# Maturing a nanobody against a Rieske domain, one side chain at a time

The target is a Rieske domain-containing protein from an Acidobacteriota bacterium; domains of this family typically hold an iron–sulfur cluster through cysteines and histidines. The binder is a nanobody, a single antibody domain that reaches its target mainly through three loops, CDR1 to CDR3. Residues are numbered sequentially along each chain, not by an antibody scheme.

Target sequence: MAGNYQELQAKMTWFKAATLDQLKERKKALVCIQGLDILIVYDSGTVHALENICSHEDASLFEGCIEGDDILCPLHSWRFNYKTGSCLTGDDFDLPVYKTKIVNNTIWVDVEE

Starting nanobody: EVQLVESGGGLVQPGGSLRLSCAASGRTDSIYSMGWFRQAPGKGRELVASIRWSSGGTYYPDSVEGRFTISRDNAKRMVYLQMNSLRAEDTAVYYCAAFAPDESGLYFAYWGQGTQVTVSS

Co-folded model of the target and the binder:
């Protein structure tokens, strides 16, 4: 006698983060996905996602300001390129970035390691 | 929505002290952090103190560290900024900010109206 067994879906790594309209208005937002604090930045029709916690002193980058392609940490103005995660202020402080996609008006973030 | 009302600004002499207060109301049950920012004439708005709500951890830029202290009263939904050893450079409008989610779970900044602090001999 065979039981009903639904196969578990493969672990999903793409998560709905925001709508494009929300982000256009605010420029940046924070979303918490799978225990990760993810900073999302809108730039001229593109969306970028990166670690929110500054690697220098654990401040929140969401509380900082954007200058061009960079997000500045609010404590010591440590500078990170939000498209690549590269730290421009110190060596070995680069932040993880996450892949994004926009489907219709929905922004998705891939939290795959 | 989070609504914020600052108070406690004023005129003080160099070396003096001042305590700012911020009352939070509305949807305050999921605050990520609260902080104080300031904006001097002709300058951008800058952080001067932040408190992470989950841990109570605090953060200060070098320009105010050792002189300013952020604190909270969870029961009253209040955040305070104690400012000691004030200098002319501390003259600015001070804003309370809350970083909190909307109904969709996305976090945004919410701002008070600001309170003027003037340090002058």
């Amino acid at each position: 006698m065979a039981g009903n067994y639904q196969e578990l879906q493969a672990k999903m790594t793409w998560f709905k983060a925001a709508t494009l309209d929300q982000l256009k208005e605010r420029k940046k937002a924070l979303v918490c996905i799978q225990g990760l604090d993810i900073l999302i930045v809108y730039d001229s029709g593109t969306v970028h996602a990166l670690e929110n916690i500054c690697s220098h002193e654990d401040a929140s980058l969401f509380e900082g300001c954007i200058e061009g392609d960079d997000i500045l940490c609010p404590l010591h103005s440590w500078r990170f390129n939000y498209k690549t995660g590269s730290c421009l202020t110190g060596d070995d402080f680069d932040l993880p970035v996450y892949k994004t996609k926009i489907v219709n008006n929905t922004i998705w973030v891939d939290v795959e390691e | 929505e989070v609504q914020l009302v600052e108070s406690g600004g004023g005129l003080v002499q160099p070396g003096g002290s001042l305590r700012l207060s911020c009352a939070a109301s509305g949807r305050t049950d999921s605050i990520y952090s609260m902080g104080w920012f300031r904006q001097a004439p002709g300058k951008g708005r800058e952080l001067v103190a932040s408190i992470r709500w989950s841990s109570g951890g605090t953060y200060y830029p070098d320009s105010v560290e050792g002189r300013f202290t952020i604190s909270r009263d969870n029961a009253k939904r209040m955040v305070y900024l104690q400012m000691n050893s004030l200098r002319a450079e501390d003259t600015a409008v001070y804003y309370c900010a809350a970083f909190a989610p909307d109904e969709s779970g996305l976090y945004f900044a919410y701002w008070g109206q600001g309170t003027q602090v003037t340090v002058s001999s």

Everything here is computed, not measured: models built the complexes, and the effects on binding were predicted from those modelled interfaces.

In the starting model, CDR3 lay along the target's strands. The binder's L106 rested on A18, Q22, A29 and V31, Y107 on L30 and C32, and F108 on R26 and A29, while F99 met the target's helical residues F62 and E63. D102 and S104 both hydrogen-bonded to Q22. From CDR1, Y32 covered L30 and D37, and S33 hydrogen-bonded to E63, as did S50 of CDR2. Y59, also in CDR2, sat on A59 and L75 in the target's loops.

Each mutant below was built on the current lead and replaced it only if predicted to bind better. The starting design was the first lead.

## CDR3 and CDR1 over the strands

The first mutant carried Y107->W, in CDR3. The edit seems to diminish predicted affinity, and by a large margin. Y107 had paired with L30 of the target through a backbone-to-backbone hydrogen bond and laid its ring against L30 and C32. The model found no reliable placement for W107, so its new contacts cannot be read. Tryptophan's greater bulk may have been hard to fit here.

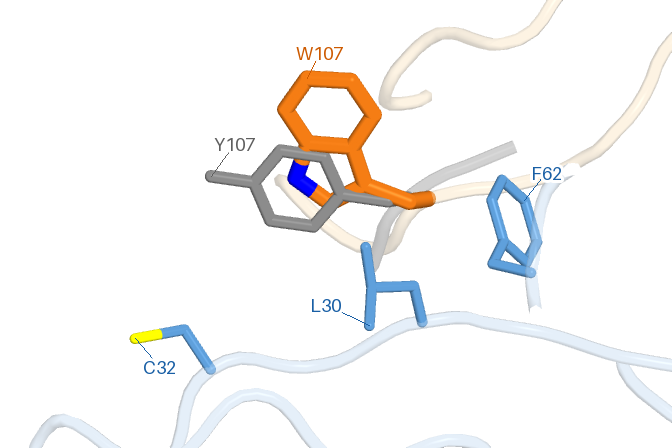
Y107->W near the target's L30, C32 and F62, with the old side chain in gray, the new one in orange and target residues in blue. Throughout, dashed lines are the polar contacts of just the one model drawn; the text follows the consensus of the predictions, so the two can differ.

The next mutant carried Y32->R, in CDR1. Next to the current lead, it was predicted to bind the target worse. Y32 had packed against L30 and D37 and hydrogen-bonded to D37 and N52. R32 kept L30 and formed salt bridges with the acidic D37 and E63, but the bond to N52 went. Elsewhere, S50 let go of E63 and R52 of the backbone of D58, while the binder's F37 and Y110 picked up C65 and R26. The new charge pairing probably did not repay those lost bonds.

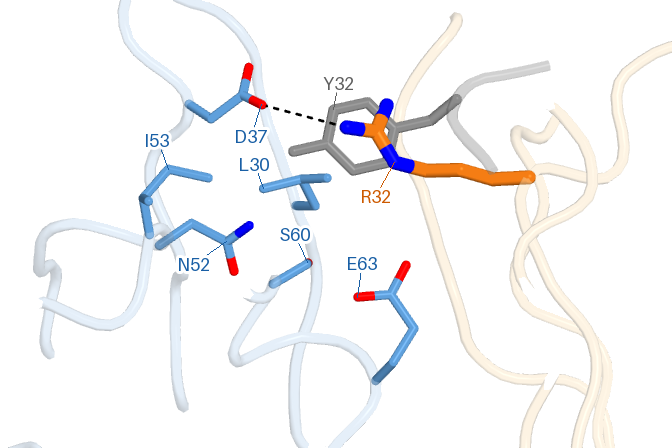
Y32->R with the target's L30, D37, N52, I53, S60 and E63.

Then came F108->Y, near the end of CDR3. For this edit, predicted binding to the target moved downward. F108 had packed on R26 and A29. The change adds only a hydroxyl to the ring, yet Y108 had no dependable modelled position. One possible reason is that the added polar group sat poorly beside nonpolar A29.

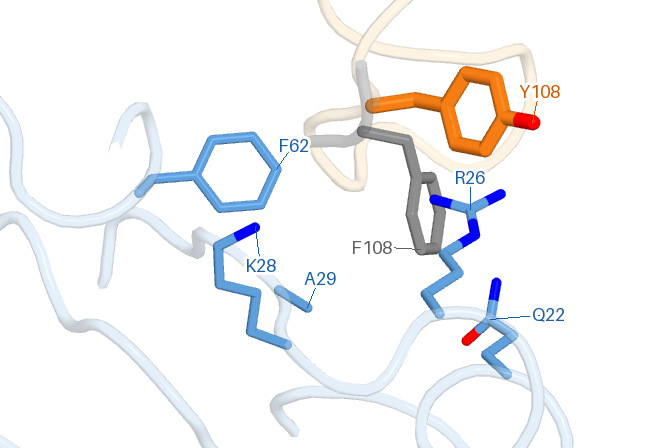
F108->Y with the target's Q22, R26, K28, A29 and F62.

## The CDR2 edge and the helix patch

At the CDR2 edge, a mutant carried Y59->T. With this edit, the predicted affinity of the binder for the target stayed about where it was. Y59 had spread its ring over A59 and L75. The much smaller T59 made only slight contact with L75, and R52 lost its hydrogen bond to the backbone of D58. That so little changed suggests the ring's contacts contributed little to the prediction in this design.

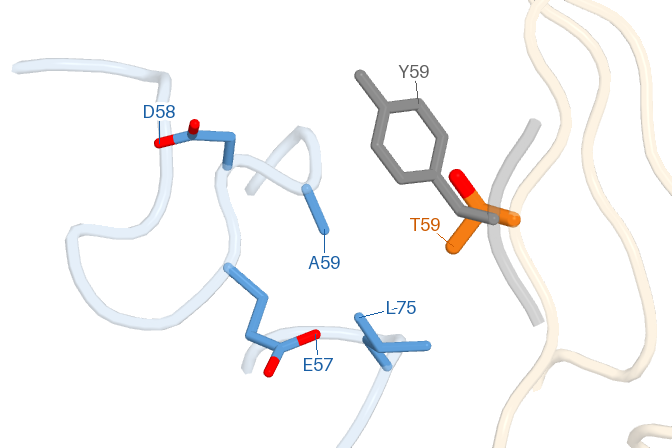
Y59->T with the target's E57, D58, A59 and L75.

The following mutant carried F99->V, in CDR3. The edit seems to enhance predicted affinity greatly. F99 had packed on both F62 and E63 of the target; V99 kept only F62. Around it, the binder's framework residue F37 came to rest on E63, and A109 joined the contact with F62. A smaller nonpolar side chain may have let these neighbours settle closer. F99->V was carried forward, making this mutant the current lead.

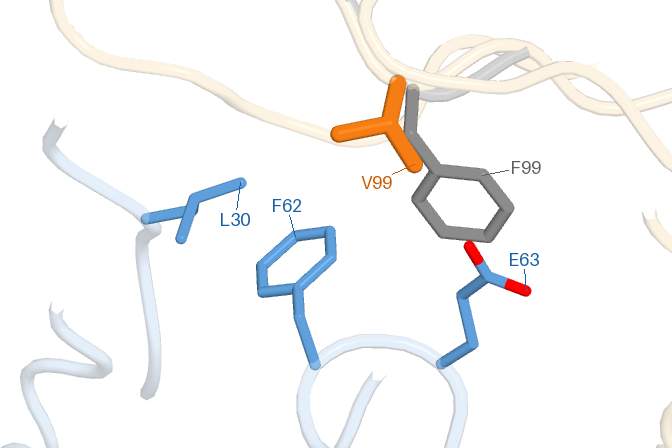
F99->V with the target's L30, F62 and E63.

## Back along the CDR3 strand contacts

Y107->W was now tried again, with V99 in place. Next to the current lead, this variant was predicted to bind the target far worse. This time W107 was clearly placed: it kept the backbone pairing with L30 and packed on L30 and V31, giving up C32. Y32 also lost its hydrogen bond to N52. Since the backbone pairing survived, the larger side chain is the likelier source of trouble.

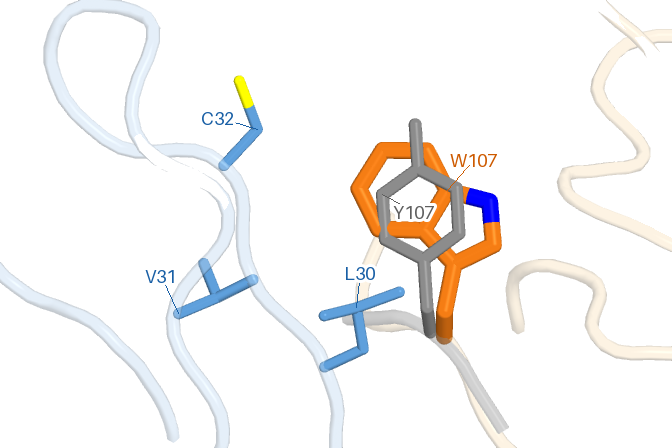
Y107->W in the V99 background, with the target's L30, V31 and C32.

Attention returned to CDR2 with Y59->F. For this edit, the predicted change in binding to the target was close to none. In the new lead, Y59 packed on D58, A59 and L75, and F59 touched the same residues. The hydroxyl, the only thing removed, was apparently not needed.

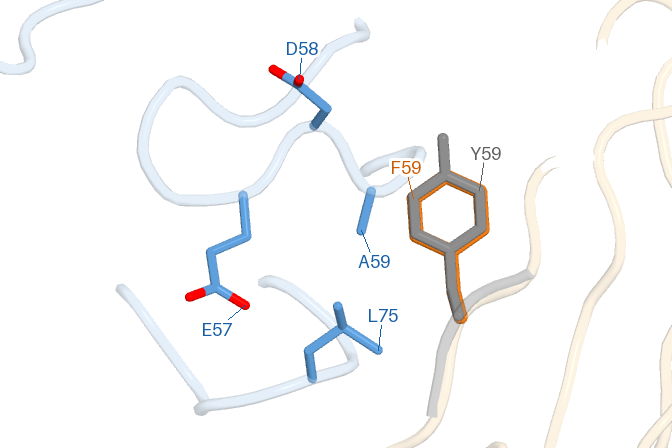
Y59->F with the target's E57, D58, A59 and L75.

Another mutant carried D102->E, in CDR3. With this edit, the predicted affinity of the binder for the target fell steeply. D102 had hydrogen-bonded to Q22. E102 kept that bond, packed on Q22 and added a salt bridge with the basic R26. L106 and S104 gained contacts too, with L30 and the backbone of A17. However, the whole pose shifted, and bonds from Y32 to N52 and from R52 to the backbone of D58 disappeared, along with F37's contact with E63. The local contacts do not explain the drop; the longer acid may have disturbed the fit as a whole.

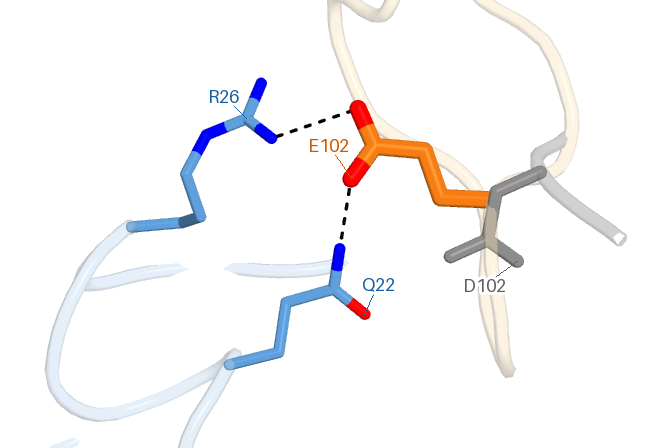
D102->E with the target's Q22 and R26.

## CDR1 at L30 and D37, CDR3 at the alanines

Position 32 was revisited with Y32->V. The edit seems to diminish predicted affinity, again by a large margin. Tyrosine had combined ring contacts on L30 and D37 with hydrogen bonds to D37 and N52. Valine is nonpolar and cannot make those side-chain bonds, a likely part of the loss, though V32 itself could not be placed with confidence.

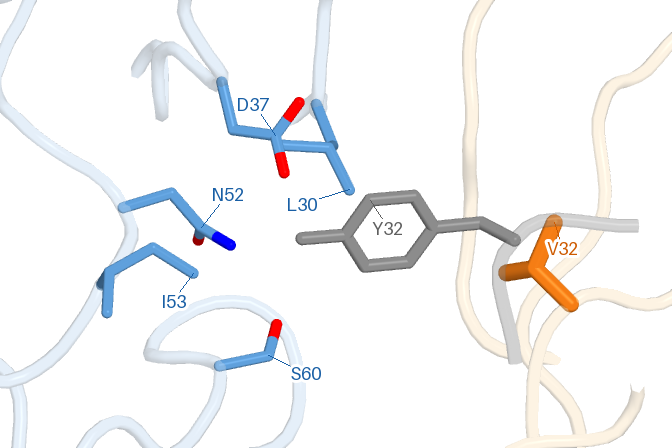
Y32->V with the target's L30, D37, N52, I53 and S60.

A mutant carrying L106->H followed, in CDR3. Next to the current lead, it was predicted to bind the target worse. L106 had packed on A18, Q22, A29 and V31. H106 reached A17 and A18 and hydrogen-bonded to the backbone of A17, but left A29 and V31. S104 lost its bond to Q22, even as Y32 gained C32, F108 gained Q22 and the backbone of A109 bonded to R26. Histidine is more polar than leucine, which probably suits this largely nonpolar patch less well.

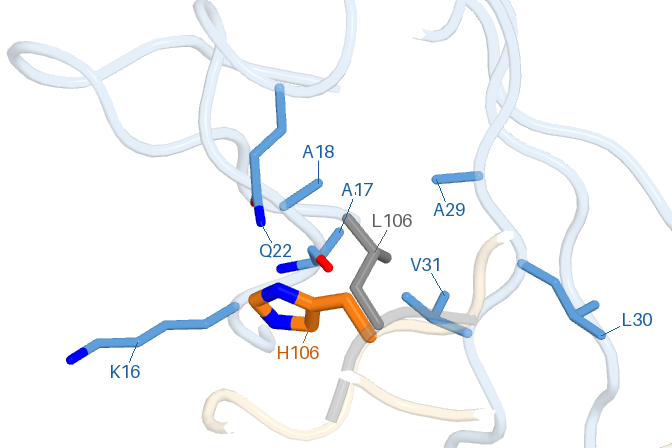
L106->H with the target's K16, A17, A18, Q22, A29, L30 and V31.

## The helix patch and the tyrosine of CDR1

The improved residue at 99 was tested with V99->T. For this edit, predicted binding to the target went strongly downward. V99 had packed on F62. Threonine is close to valine in size but carries a hydroxyl, so polarity beside F62 is a plausible cause. T99 was not reliably positioned, which leaves that uncertain.

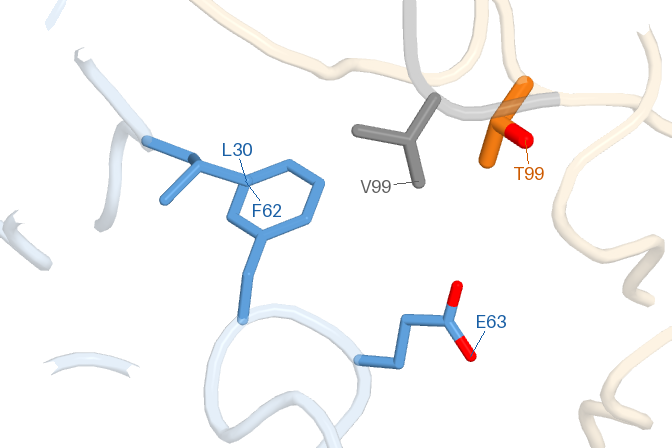
V99->T with the target's L30, F62 and E63.

In CDR1, the next edit was Y32->S. With it, the predicted affinity of the binder for the target fell heavily. Serine keeps a hydroxyl but has no ring to cover L30 and D37, and it is far shorter than tyrosine. Losing that reach and surface probably mattered, although the model gave no trustworthy view of S32.

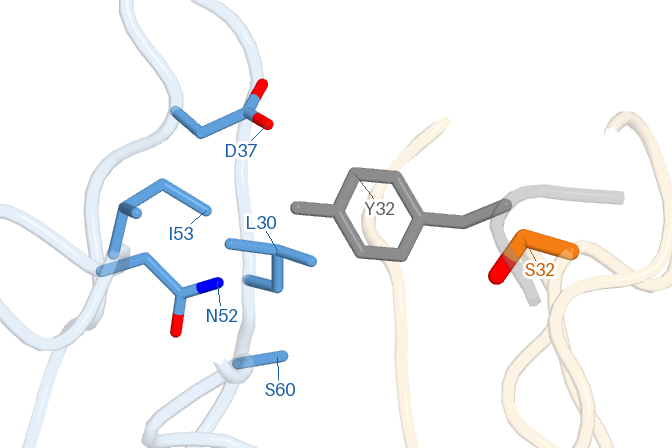
Y32->S with the target's L30, D37, N52, I53 and S60.

## CDR2 and CDR3 aromatics

A larger ring was placed in CDR2 with Y59->W. The edit seems to diminish predicted affinity greatly. W59 held on to D58, A59 and L75 and even hydrogen-bonded to the backbone of E57. Yet F37 came away from E63, and P61 from L75. The bulkier side chain may have pushed the neighbouring framework out of place.

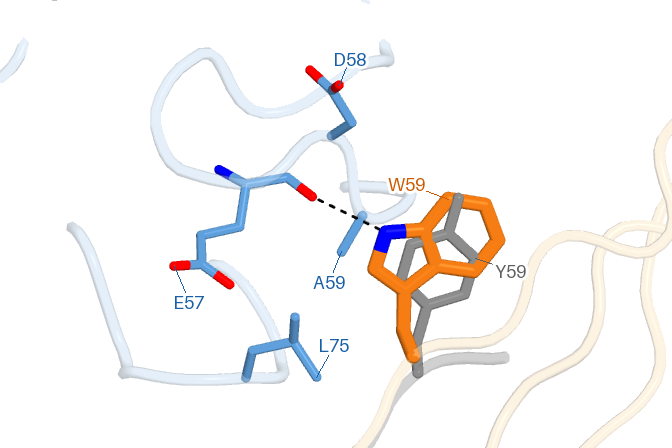
Y59->W with the target's E57, D58, A59 and L75.

The tyrosine at 107 then lost its hydroxyl through Y107->F. Next to the current lead, this variant was predicted to bind the target about equally well. F107 kept the backbone pairing with L30 and its packing there, though not the contact with C32. The hydroxyl seems to have added little.

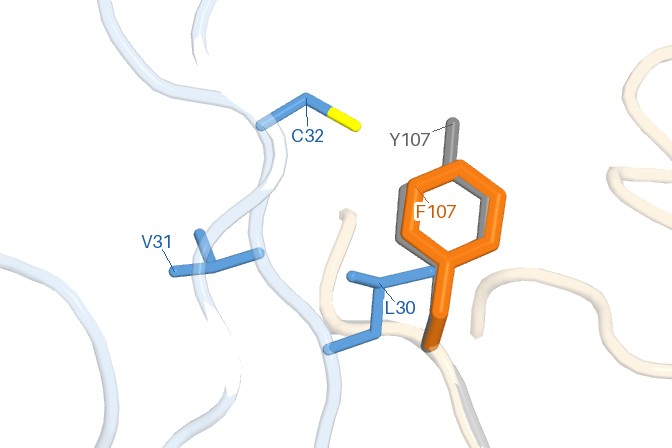
Y107->F with the target's L30, V31 and C32.

## CDR1 facing E63, and CDR3 at the alanines

Another mutant carried S33->I, in CDR1. For this edit, predicted binding to the target went sharply downward. S33 had hydrogen-bonded to E63. Isoleucine is bulkier and its side chain cannot hydrogen-bond, so it offers the acid no partner. I33 had no settled position in the model.

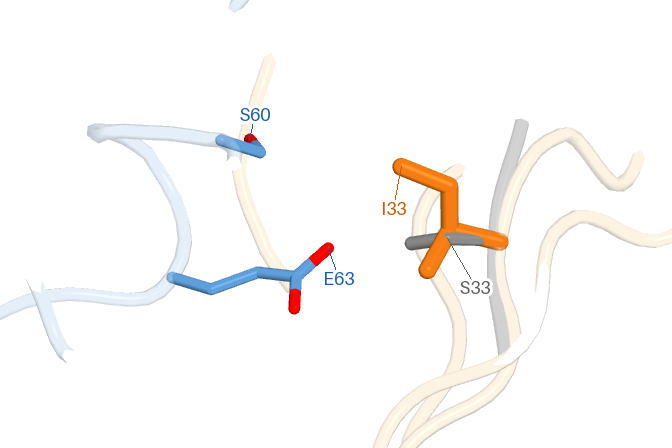
S33->I, laid onto the earlier design's pose, with the target's S60 and E63.

L106->I came next. With this edit, the predicted affinity of the binder for the target rose plainly. I106 packed on A17, A18 and V31, giving up Q22 and A29. S104 lost its bond to Q22, F108 gained packing on Q22, and the backbone of A109 bonded to R26. The poorer L106->H mutant showed those same three changes nearby, so they cannot by themselves account for the gain. A nonpolar, branched side chain touching both alanines and V31 is the more likely reason. L106->I was carried forward, and the current lead now held V99 and I106.

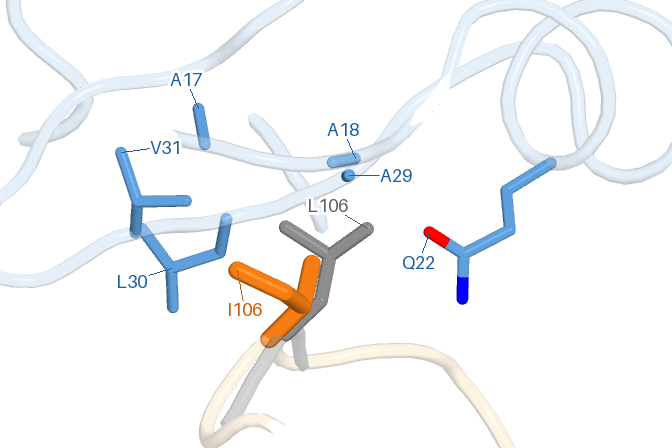
L106->I with the target's A17, A18, Q22, A29, L30 and V31.

## The helix patch, E63 and the L30 pairing

An aromatic ring returned to position 99 with V99->Y. The edit seems to diminish predicted affinity, by a wide margin. Y99 packed on both F62 and E63, more than V99 had reached. Meanwhile F37 lost E63, P61 lost L75 and D62 lost its hydrogen bond to H76. The large ring may have crowded the surrounding interface.

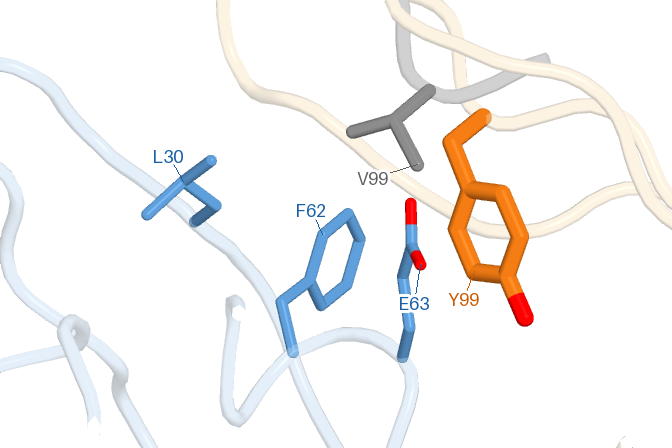
V99->Y with the target's L30, F62 and E63.

In CDR1, S33->Y was tried. Next to the current lead, this variant was predicted to bind the target far worse. Tyrosine, unlike isoleucine, has a hydroxyl, so loss of polarity cannot explain both failures at 33. Size is the simpler common factor, though Y33 could not be placed reliably.

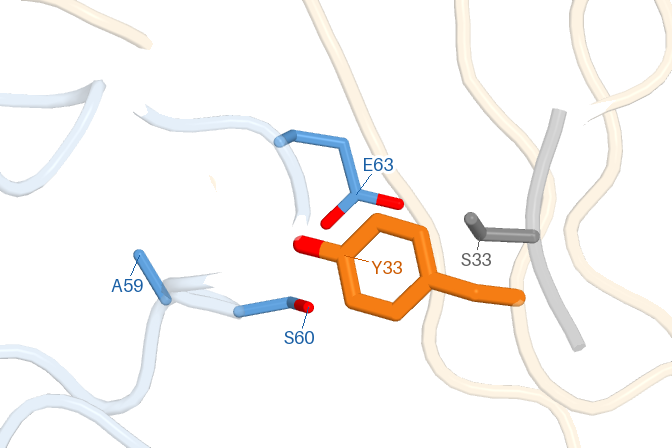
S33->Y with the target's A59, S60 and E63.

Finally, Y107->F was repeated in the I106 background. For this edit, the predicted change in binding to the target was again close to none. F107 kept the backbone pairing with L30 and packed on both L30 and C32, just as tyrosine had.

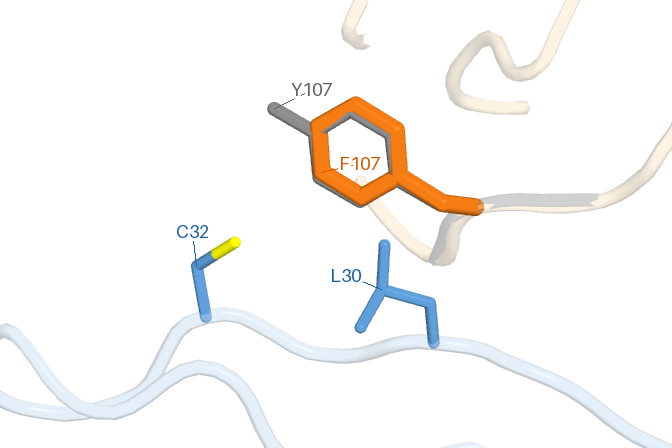
Y107->F in the I106 background, with the target's L30 and C32.

## The lead at the end

The best design overall was the mutant with F99->V/L106->I, predicted to bind far better than the starting nanobody.

Final nanobody: EVQLVESGGGLVQPGGSLRLSCAASGRTDSIYSMGWFRQAPGKGRELVASIRWSSGGTYYPDSVEGRFTISRDNAKRMVYLQMNSLRAEDTAVYYCAAVAPDESGIYFAYWGQGTQVTVSS

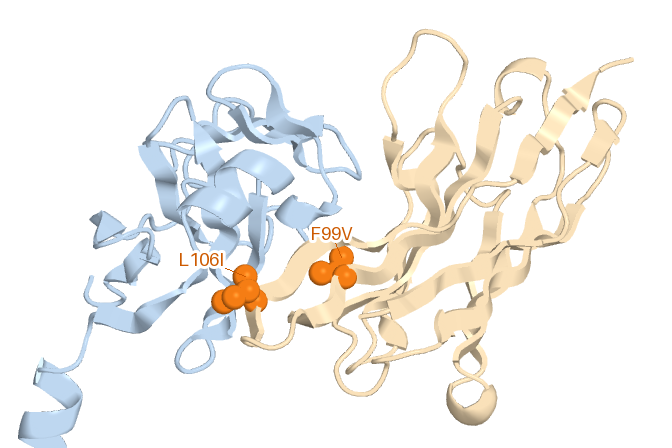
The whole final complex, with the target in pale blue, the binder in pale orange and the changed side chains V99 and I106 as orange spheres.

## What this target wants from a binder

The predictions favor a compact, nonpolar side chain at binder position 99, against the target's F62. Valine did better than phenylalanine, tyrosine or threonine, so both large rings and added polarity are best avoided there. Position 106, facing A17, A18 and V31, favors a branched nonpolar residue: isoleucine over leucine, and leucine over histidine.

Position 107 favors a single aromatic ring beside L30, with or without its hydroxyl; tryptophan was predicted to be costly in both backgrounds. Phenylalanine is preferred to tyrosine at 108, near R26 and A29.

At 32, tyrosine is the safest choice over L30, D37 and N52. Arginine, valine and serine all fell short, but no edit separated the value of the ring from that of the hydroxyl. Position 33 favors a small residue such as serine, able to bond to E63. At 102, aspartate is preferred for Q22, even though glutamate appeared to gain contacts.

Position 59 is the tolerant one: tyrosine, phenylalanine and threonine were predicted to be nearly equivalent, while tryptophan was not. The broader lesson is that extra contacts around one residue did not guarantee better predicted binding. Edits that fitted without displacing their neighbours tended to fare better.